Nanobody mutations against a CarD-like/TRCF domain

The target is the CarD-like/TRCF RNAP-interacting domain-containing protein from the FCB group, possibly a single domain of it.

Target sequence: MINDRVVHPYHGAGVITDICMKDISGVMVECVVIKLSGGRAGILLPANSVGESGLRKVSSKKDIDSAMKMLATEGEELPKDWRRRIDVLKERVNSGDPLIIATAIRDVLARSSMTKMNPSEKRVLNEAVIAFAGELSLVRDIALEEAKKLIHKKVQGKKKTS

Starting nanobody, numbered sequentially: QVQLQESGGGLVQAGGSLRLSCAASGSSLSNYNVGWYRQAPGKEREFVAGIATDGILIYADSVKGRFTISRDNAKNTVYLQMNSLKPEDTAVYYCAVISGSGFSLNALSPGNFDYWGQGTQVTVSS

Predicted complex (target, then binder):
């Protein structure tokens, strides 16, 4: 409902700000308006599609804290074949689960310390960071840019606290 | 591979309307997230509106309530209906596509799009 903090698995985290009628291809459709975190944009989701959209409420503070801790754990090896590697990373990001998304961020950054990222990996990393930071920002009530900084500190803190 | 051609730009008085079209060839637009961007003189190209492969619509706050994006898969075309135009809307409007499963504000950066159209000029006189 209005003011609910929500996450779309592909479009990110935001706040429901309105329910309105919109003309879509000549048909008046009831839509939920979601203002995306940190952005100057919003999405319109047809109300009758909410159940199929994958839209969910933001995670609990405990669940987000667990995902943050996951960022600091030892990176796991990604597939050597770059096409398979991208597929695995996209699947994790598209899961919409912050714990799984954290593993994608962790593993890409661990690999990047030894091998430069290709453009597709950079894109997937950016998508993962935005998705995670967007939800983190809403759960902790902080700016998106501050959430991104916390993610990077958490990954770097692992290296420094060894 | 996809090629994009924008049309529908022109000169219009403030408060008026224009409808932009982005027609695609070489591949179906149903497989892409499609975005409209604009670039005013001396400014960076900025996101205006997008339609994702799953049908989700995304609008920049500056155009929310005034612009409507839509897609006609049969014509392989994406439209931007621009109402209540302001002089601040004056720009070259570009359509662009990106393959993949989602939009986010940072993923909408111009460097993330796979293919761009040539642009169409929109001029809004006061």
């Amino acid at each position: 409902m209005i003011n609910d903090r929500v996450v779309h698995p592909y479009h990110g985290a935001g706040v429901i700000t309105d329910i309105c009628m919109k003309d879509i291809s000549g048909v008046m459709v009831e839509c939920v308006v979601i203002k995306l975190s940190g952005g100057r944009a919003g999405i319109l989701l047809p109300a009758n599609s909410v159940g199929e959209s994958g839209l969910r409420k933001v995670s609990s503070k405990k669940d987000i804290d667990s995902a943050m801790k996951m960022l600091a754990t030892e990176g796991e090896e990604l597939p050597k074949d770059w096409r398979r590697r991208i597929d695995v990373l996209k699947e994790r990001v598209n899961s919409g689960d912050p714990l799984i998304i954290a593993t994608a961020i962790r593993d890409v950054l661990a690999r990047s310390s030894m091998t430069k990222m290709n453009p597709s990996e950079k894109r997937v990393l950016n998508e993962a960071v935005i998705a995670f930071a967007g939800e983190l920002s809403l759960v902790r009530d902080i700016a998106l840019e501050e959430a991104k900084k916390l993610i990077h500190k958490k990954v770097q803190g692992k290296k420094k606290t060894s | 591979q996809v090629q994009l051609q924008e049309s529908g730009g022109g000169l219009v008085q403030a408060g008026g309307s224009l409808r932009l079209s982005c027609a695609a060839s070489g591949s179906s637009l149903s497989n892409y997230n499609v975005g409209w961007y604009r670039q005013a003189p001396g400014k960076e190209r900025e996101f205006v509106a997008g339609i994702a492969t799953d049908g989700i619509l995304i609008y920049a706050d500056s155009v929310k309530g005034r612009f409507t994006i839509s897609r006609d898969n049969a014509k392989n075309t994406v439209y931007l209906q621009m109402n209540s135009l302001k002089p601040e809307d004056t720009a070259v409007y570009y359509c662009a596509v990106i393959s993949g499963s989602g939009f986010s504000l940072n993923a909408l950066s111009p460097g993330n799009f796979d293919y761009w159209g040539q642009g169409t000029q929109v001029t809004v006189s006061s």

All structures and outcomes here are computational predictions, not measurements.

In the computational model, do Asp54Tyr in the binder's CDR2 and Gly102Ser in its CDR3 tighten or loosen the complex?

Result: They loosen it. Neither the start nor the mutant settles into a reliable pose, so contacts cannot explain the difference. The starting sequence remains the working design.

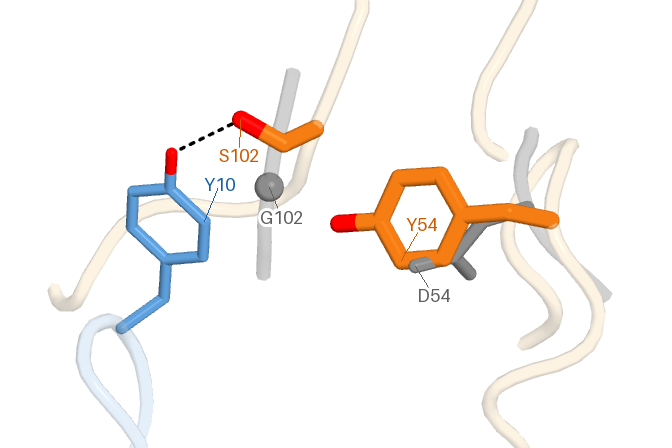
Asp54Tyr and Gly102Ser near target Tyr10, with the old binder laid onto the new pose, old side chains in gray, new ones in orange and target residues in blue. Throughout, dashed lines are the polar contacts of just the one model drawn; the description keeps to bonds found in a majority of the models.

Would Ile56Val in CDR2 disrupt binding?

Result: No, it enhances predicted binding. A credible pose now emerges, with Val56 resting against target His11 and Ile43. Valine keeps isoleucine's branched, nonpolar character with one carbon fewer, which may suit a tight space. This mutant becomes the working design.

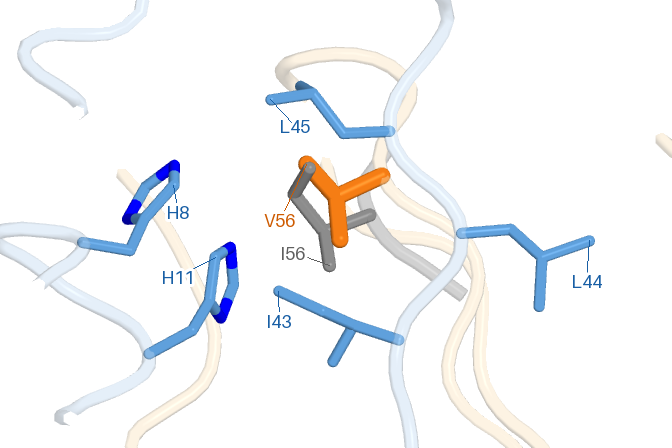
Ile56Val with target His8, His11, Ile43, Leu44 and Leu45.

If Ala52Pro in CDR2 and Gly102Pro in CDR3 were the only differences from the working design, would binding remain the same?

Result: No, it is predicted to increase. Ala52 only grazes target His11, whereas Pro52 sits against it. Gly102 brushes target Tyr10 and His11, whereas Pro102 leans on Tyr10. Binder Asn106 trades target Ile130 for Ala41, and binder Leu105 leaves target Leu36. Proline rings may stiffen the loops and offer surface to the target's aromatic rings, though their separate shares are unknown. Both are kept.

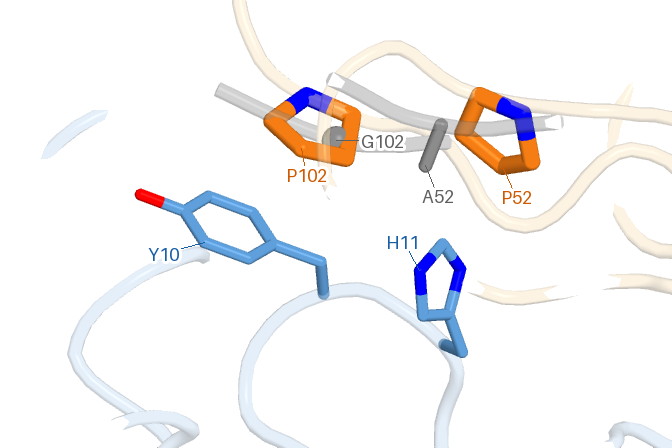
Ala52Pro and Gly102Pro with target Tyr10 and His11.

Is the Asp54Val mutant worth synthesizing if my goal is tighter binding?

Result: No, it is predicted to bind far worse. Binder Asp54 hydrogen bonds to target His11, which valine's side chain cannot do, and the mutant has no dependable pose. That polar link probably helps anchor CDR2, and Asp54 stays.

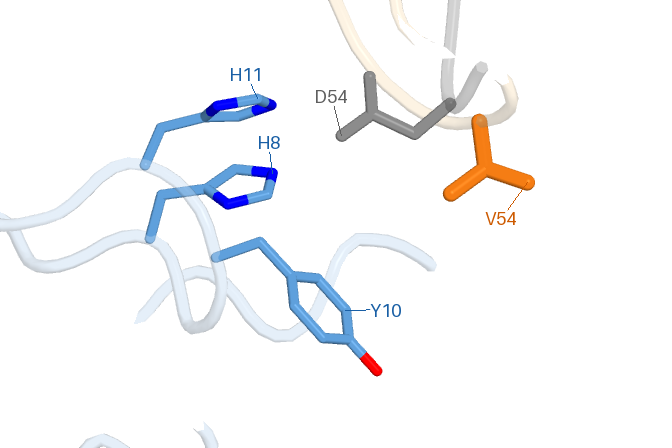
Asp54Val with target His8, Tyr10 and His11.

Could Phe103Leu in CDR3 cost the binder some of its grip?

Result: No, the modelled grip stays about the same. Both residues hydrogen bond to target His11 through their backbone, which suggests the aromatic ring is dispensable. Binder Ser104 gains a hydrogen bond to the backbone of target Tyr10, with no clear benefit. The mutation is not kept.

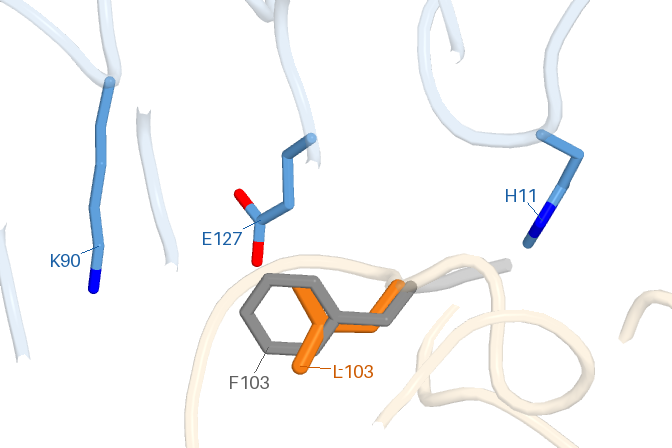
Phe103Leu with target His11, Lys90 and Glu127.

What do Pro52Ser and Asp54Val, both in CDR2, do to the binder's affinity?

Result: They lower predicted affinity sharply. Pro52 packs against target His11 and Asp54 hydrogen bonds to it, but the mutant finds no reliable placement. Asp54Val has that effect alone, so little can be concluded about Ser52. Both are dropped.

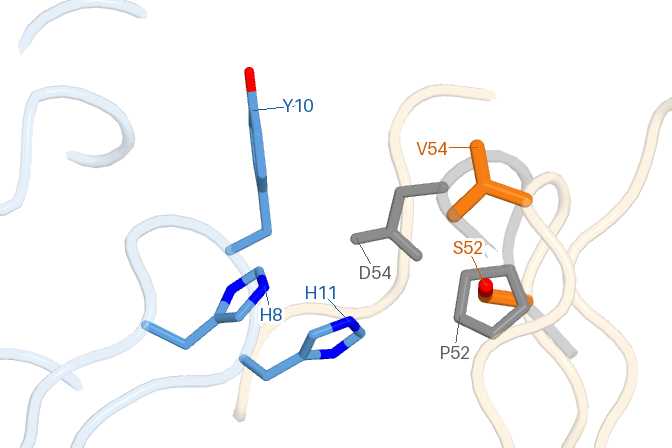
Pro52Ser and Asp54Val with target His8, Tyr10 and His11.

Do Phe103Asn and Ser104Gly in CDR3 tighten or loosen the modelled complex?

Result: They tighten it. Position 103 exchanges its backbone hydrogen bond to target His11 for packing against Tyr10. Ser104 only skims those two residues, and Gly104 makes no lasting contact. Binder Asn106 also leaves target Ala41. These contacts do not readily explain the gain, although asparagine and glycine both tolerate tight turns and may ease the loop's shape. Both join the working design.

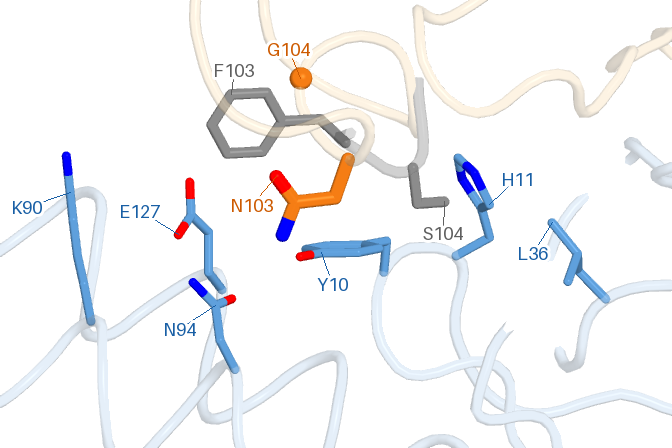
Phe103Asn and Ser104Gly with target Tyr10, His11, Leu36, Lys90, Asn94 and Glu127.

Would Pro52Val and Val56Ala in CDR2 disrupt binding?

Result: Yes, predicted binding is badly disrupted. Val52 meets target His11 just as proline does. Ala56 also keeps His11, but loses the contact that Val56 makes with target Ile43. Alanine may be too short to bridge the two, though losing proline's rigidity could also matter. Neither is kept.

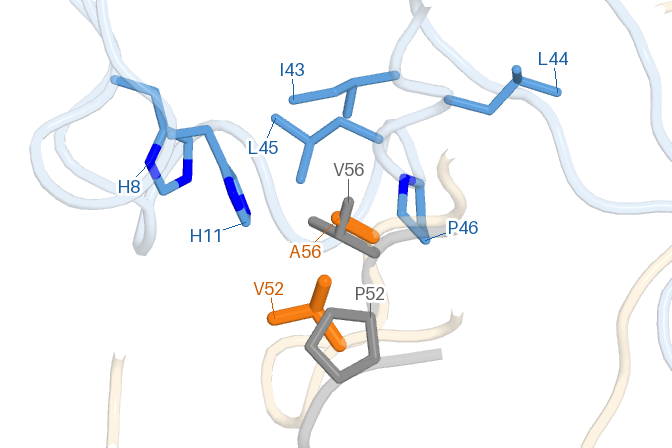
Pro52Val and Val56Ala with target His8, His11, Ile43, Leu44, Leu45 and Pro46.

With only Pro102Gly and Asn106Ile changed, both in CDR3, would binding remain the same?

Result: Yes, it is expected to stay roughly level. Gly102 just brushes target Tyr10, where Pro102 packs, and neither residue at 106 holds a stable contact. Binder Asn112 gains a hydrogen bond to target Glu127, perhaps offsetting the lost packing. The working design is unchanged.

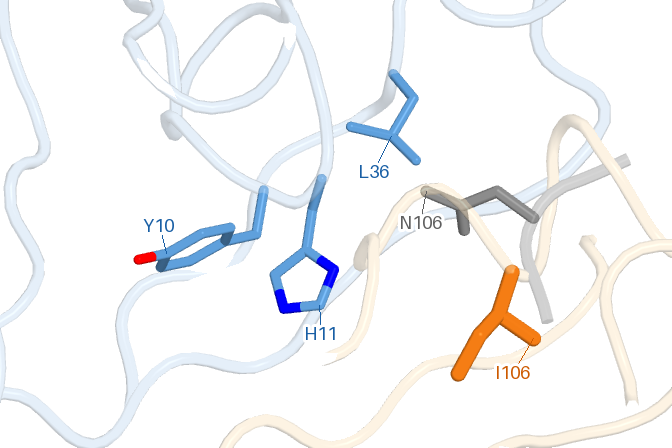
Asn106Ile with target Tyr10, His11 and Leu36.

Is a mutant with Asp54Leu and Gly55Ile in CDR2 worth making for tighter binding?

Result: No, the model has it binding much worse, with no trustworthy pose. Leucine cannot reproduce the hydrogen bond from Asp54 to target His11. Gly55 lies just within reach of target Pro46, and isoleucine could crowd that spot or strain the turn. Either mutation might be responsible, and both are discarded.

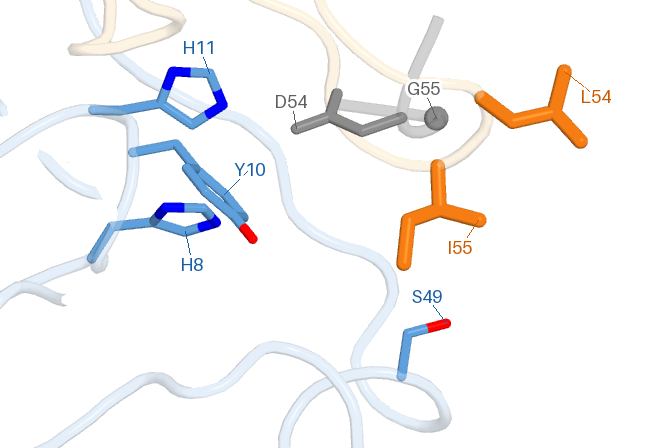
Asp54Leu and Gly55Ile with target His8, Tyr10, His11 and Ser49.

Could Pro102Gly and Gly104Ala in CDR3 cost the binder some of its hold on the target?

Result: No, the predicted hold tightens. Gly102 replaces proline's packing on target Tyr10 with a backbone hydrogen bond to it. Position 104, previously without a stable contact, now bonds to target His11 through its backbone. Binder Asn103 adds a hydrogen bond to the Tyr10 backbone and packs against His11. In CDR2, Asp54 gains contact with Tyr10 while Pro52 leaves His11.

Glycine restores the backbone NH that proline lacks, and alanine may steady the turn. Since Pro102Gly brings no net gain alongside Asn106Ile, its value may depend on its neighbours. Both mutations are carried forward.

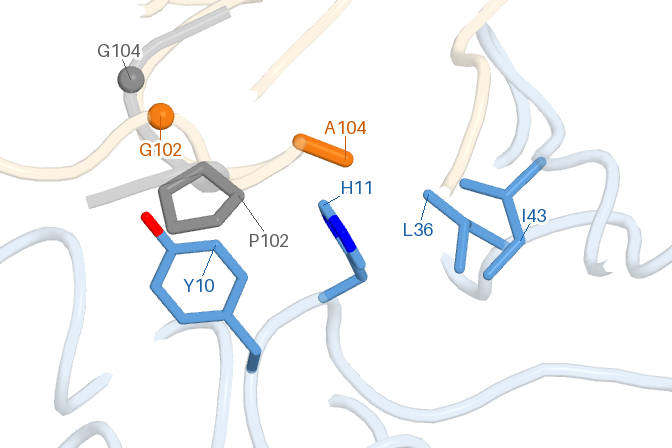
Pro102Gly and Gly104Ala with target Tyr10, His11, Leu36 and Ile43.

What do Asp54Glu in CDR2 and Ser109Gln in CDR3 do to affinity?

Result: They lower computed affinity greatly. Glu54 keeps the hydrogen bond to target His11 but loses aspartate's packing against Tyr10. Gln109 only grazes target Asn126, where serine has no stable contact. Binder Ile58 also leaves target His11, and framework Asp61 leaves target Ala41. The longer acid may push CDR2 out of position, though Gln109 could share the blame. Neither is kept.

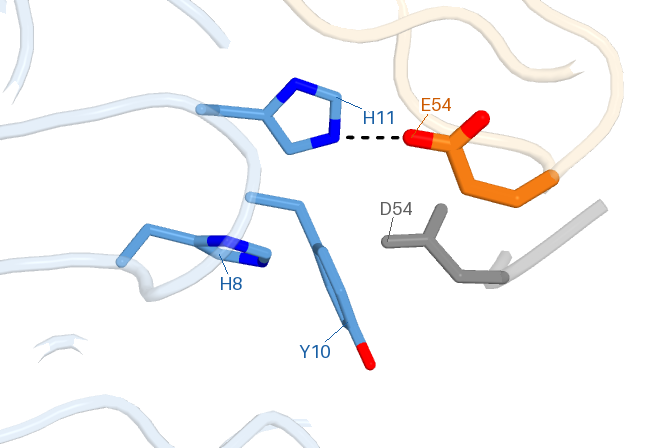
Asp54Glu with target His8, Tyr10 and His11.

In the model, do Asn106Ala and Leu108Val in CDR3 tighten or loosen the complex?

Result: They loosen it considerably. In the working design, Asn106 now lies against target Glu127 and Leu108 against target Ala41. Ala106 only skims Ala41, and Val108 holds no lasting contact. Binder Asp54, Ile58 and Asp61 also lose their packing on target Tyr10, His11 and Ala41, respectively. Shortening both side chains plausibly leaves the loop undersupported, and both mutations are dropped.

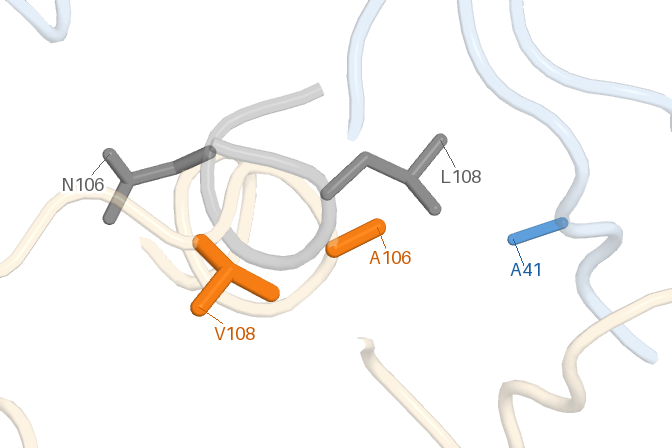
Asn106Ala and Leu108Val near target Ala41, with the old binder laid onto the new pose.

Would Val56Trp and Tyr59Phe in CDR2 disrupt binding?

Result: Yes, predicted binding suffers severely, and the pose becomes unreliable. Val56 fits against target His11 and Ile43, where tryptophan is probably too bulky. Tyr59 pairs its backbone with target Gly42 and rests on Leu44. Phenylalanine could in principle do both, so Trp56 is the likelier cause, though it is not tested alone. Both are set aside.

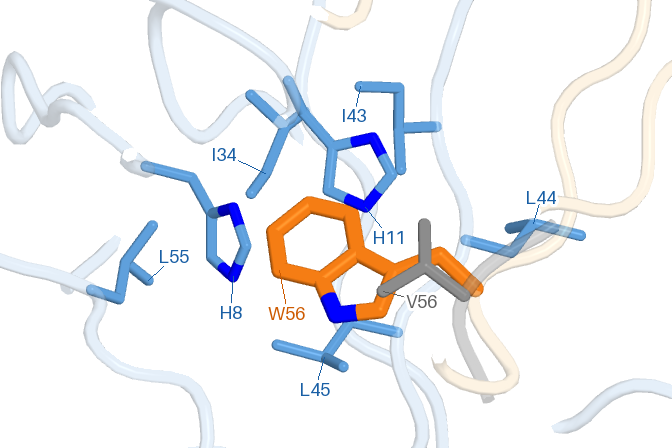
Val56Trp with target His8, His11, Ile34, Ile43, Leu44, Leu45 and Leu55.

If the only changes were Leu105Val and Ala107Leu in CDR3, would binding remain the same?

Result: No, it is computed to increase. Val105 keeps leucine's contacts with target Glu127 and Ile130 but gives up Ala131. Neither residue at 107 holds a stable contact. Binder Asn103 exchanges its hydrogen bond to the target's Tyr10 backbone for one to Glu127, while binder Ile58 and Asp61 leave target His11 and Ala41. The smaller valine may let the loop settle differently against the target helix, but the contacts do not single out a cause. Both are kept.

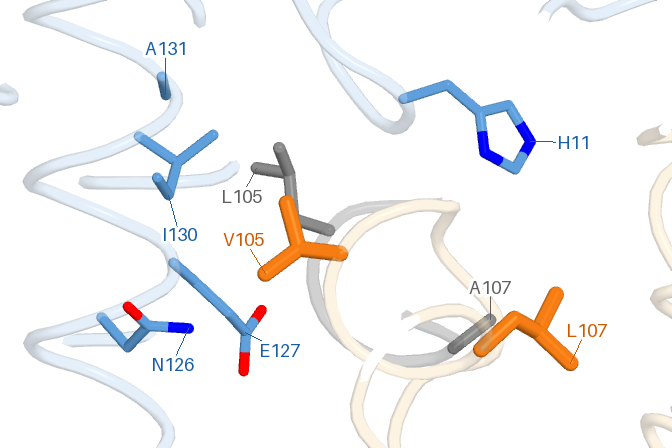
Leu105Val and Ala107Leu with target His11, Asn126, Glu127, Ile130 and Ala131.

That mutant is the best design overall, with a confidently modelled interface and far better predicted binding than the start. Its net changes are Ala52Pro, Ile56Val, Phe103Asn, Ser104Ala, Leu105Val and Ala107Leu.

Final sequence: QVQLQESGGGLVQAGGSLRLSCAASGSSLSNYNVGWYRQAPGKEREFVAGIPTDGVLIYADSVKGRFTISRDNAKNTVYLQMNSLKPEDTAVYYCAVISGSGNAVNLLSPGNFDYWGQGTQVTVSS

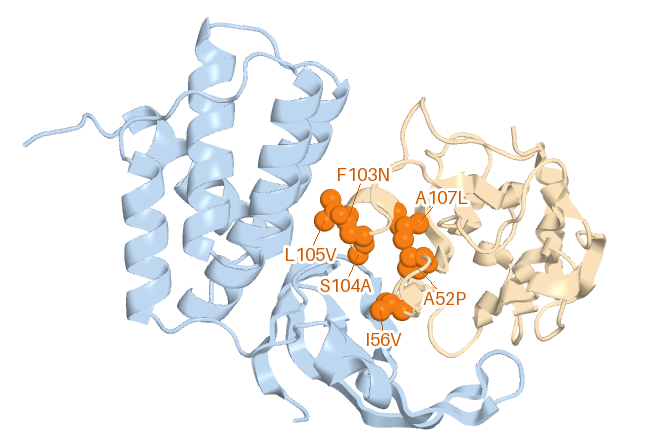
The whole final complex, with the target in pale blue, the binder in pale orange and side chains that differ from the start as orange spheres.

What does this target want from a binder?

The predictions favor a binder that grips target Tyr10 and His11 with two loops. CDR2 supplies a short acid, Asp54, and a compact branched side chain, Val56, which also reaches target Ile43 and Leu45. CDR3 supplies small residues at 101 to 104, with Gly102 and Ala104 bonding through their backbones.

They also favor pairing with the target's strand. Binder Leu57 and Tyr59 make backbone hydrogen bonds to target Leu44 and Gly42, while the nonpolar Ile58 and Leu108 cover target Ile43 and Ala41. Binder Asp61 adds a salt bridge to target Lys35 and a backbone bond to Arg40.

Along the target helix, the favored pattern is mostly polar. Binder Asn103 and Asn106 hydrogen bond to Glu127, Asn106 and the acidic Asp114 engage Arg123, and Val105 provides nonpolar contact with Ile130.

The predictions argue most clearly against replacing binder Asp54, since every mutant that does so fares worse, and against isoleucine at 56. On the less direct evidence of paired mutations, they also discourage alanine or tryptophan at 56, bulk at 55, and shortening 106 and 108 together.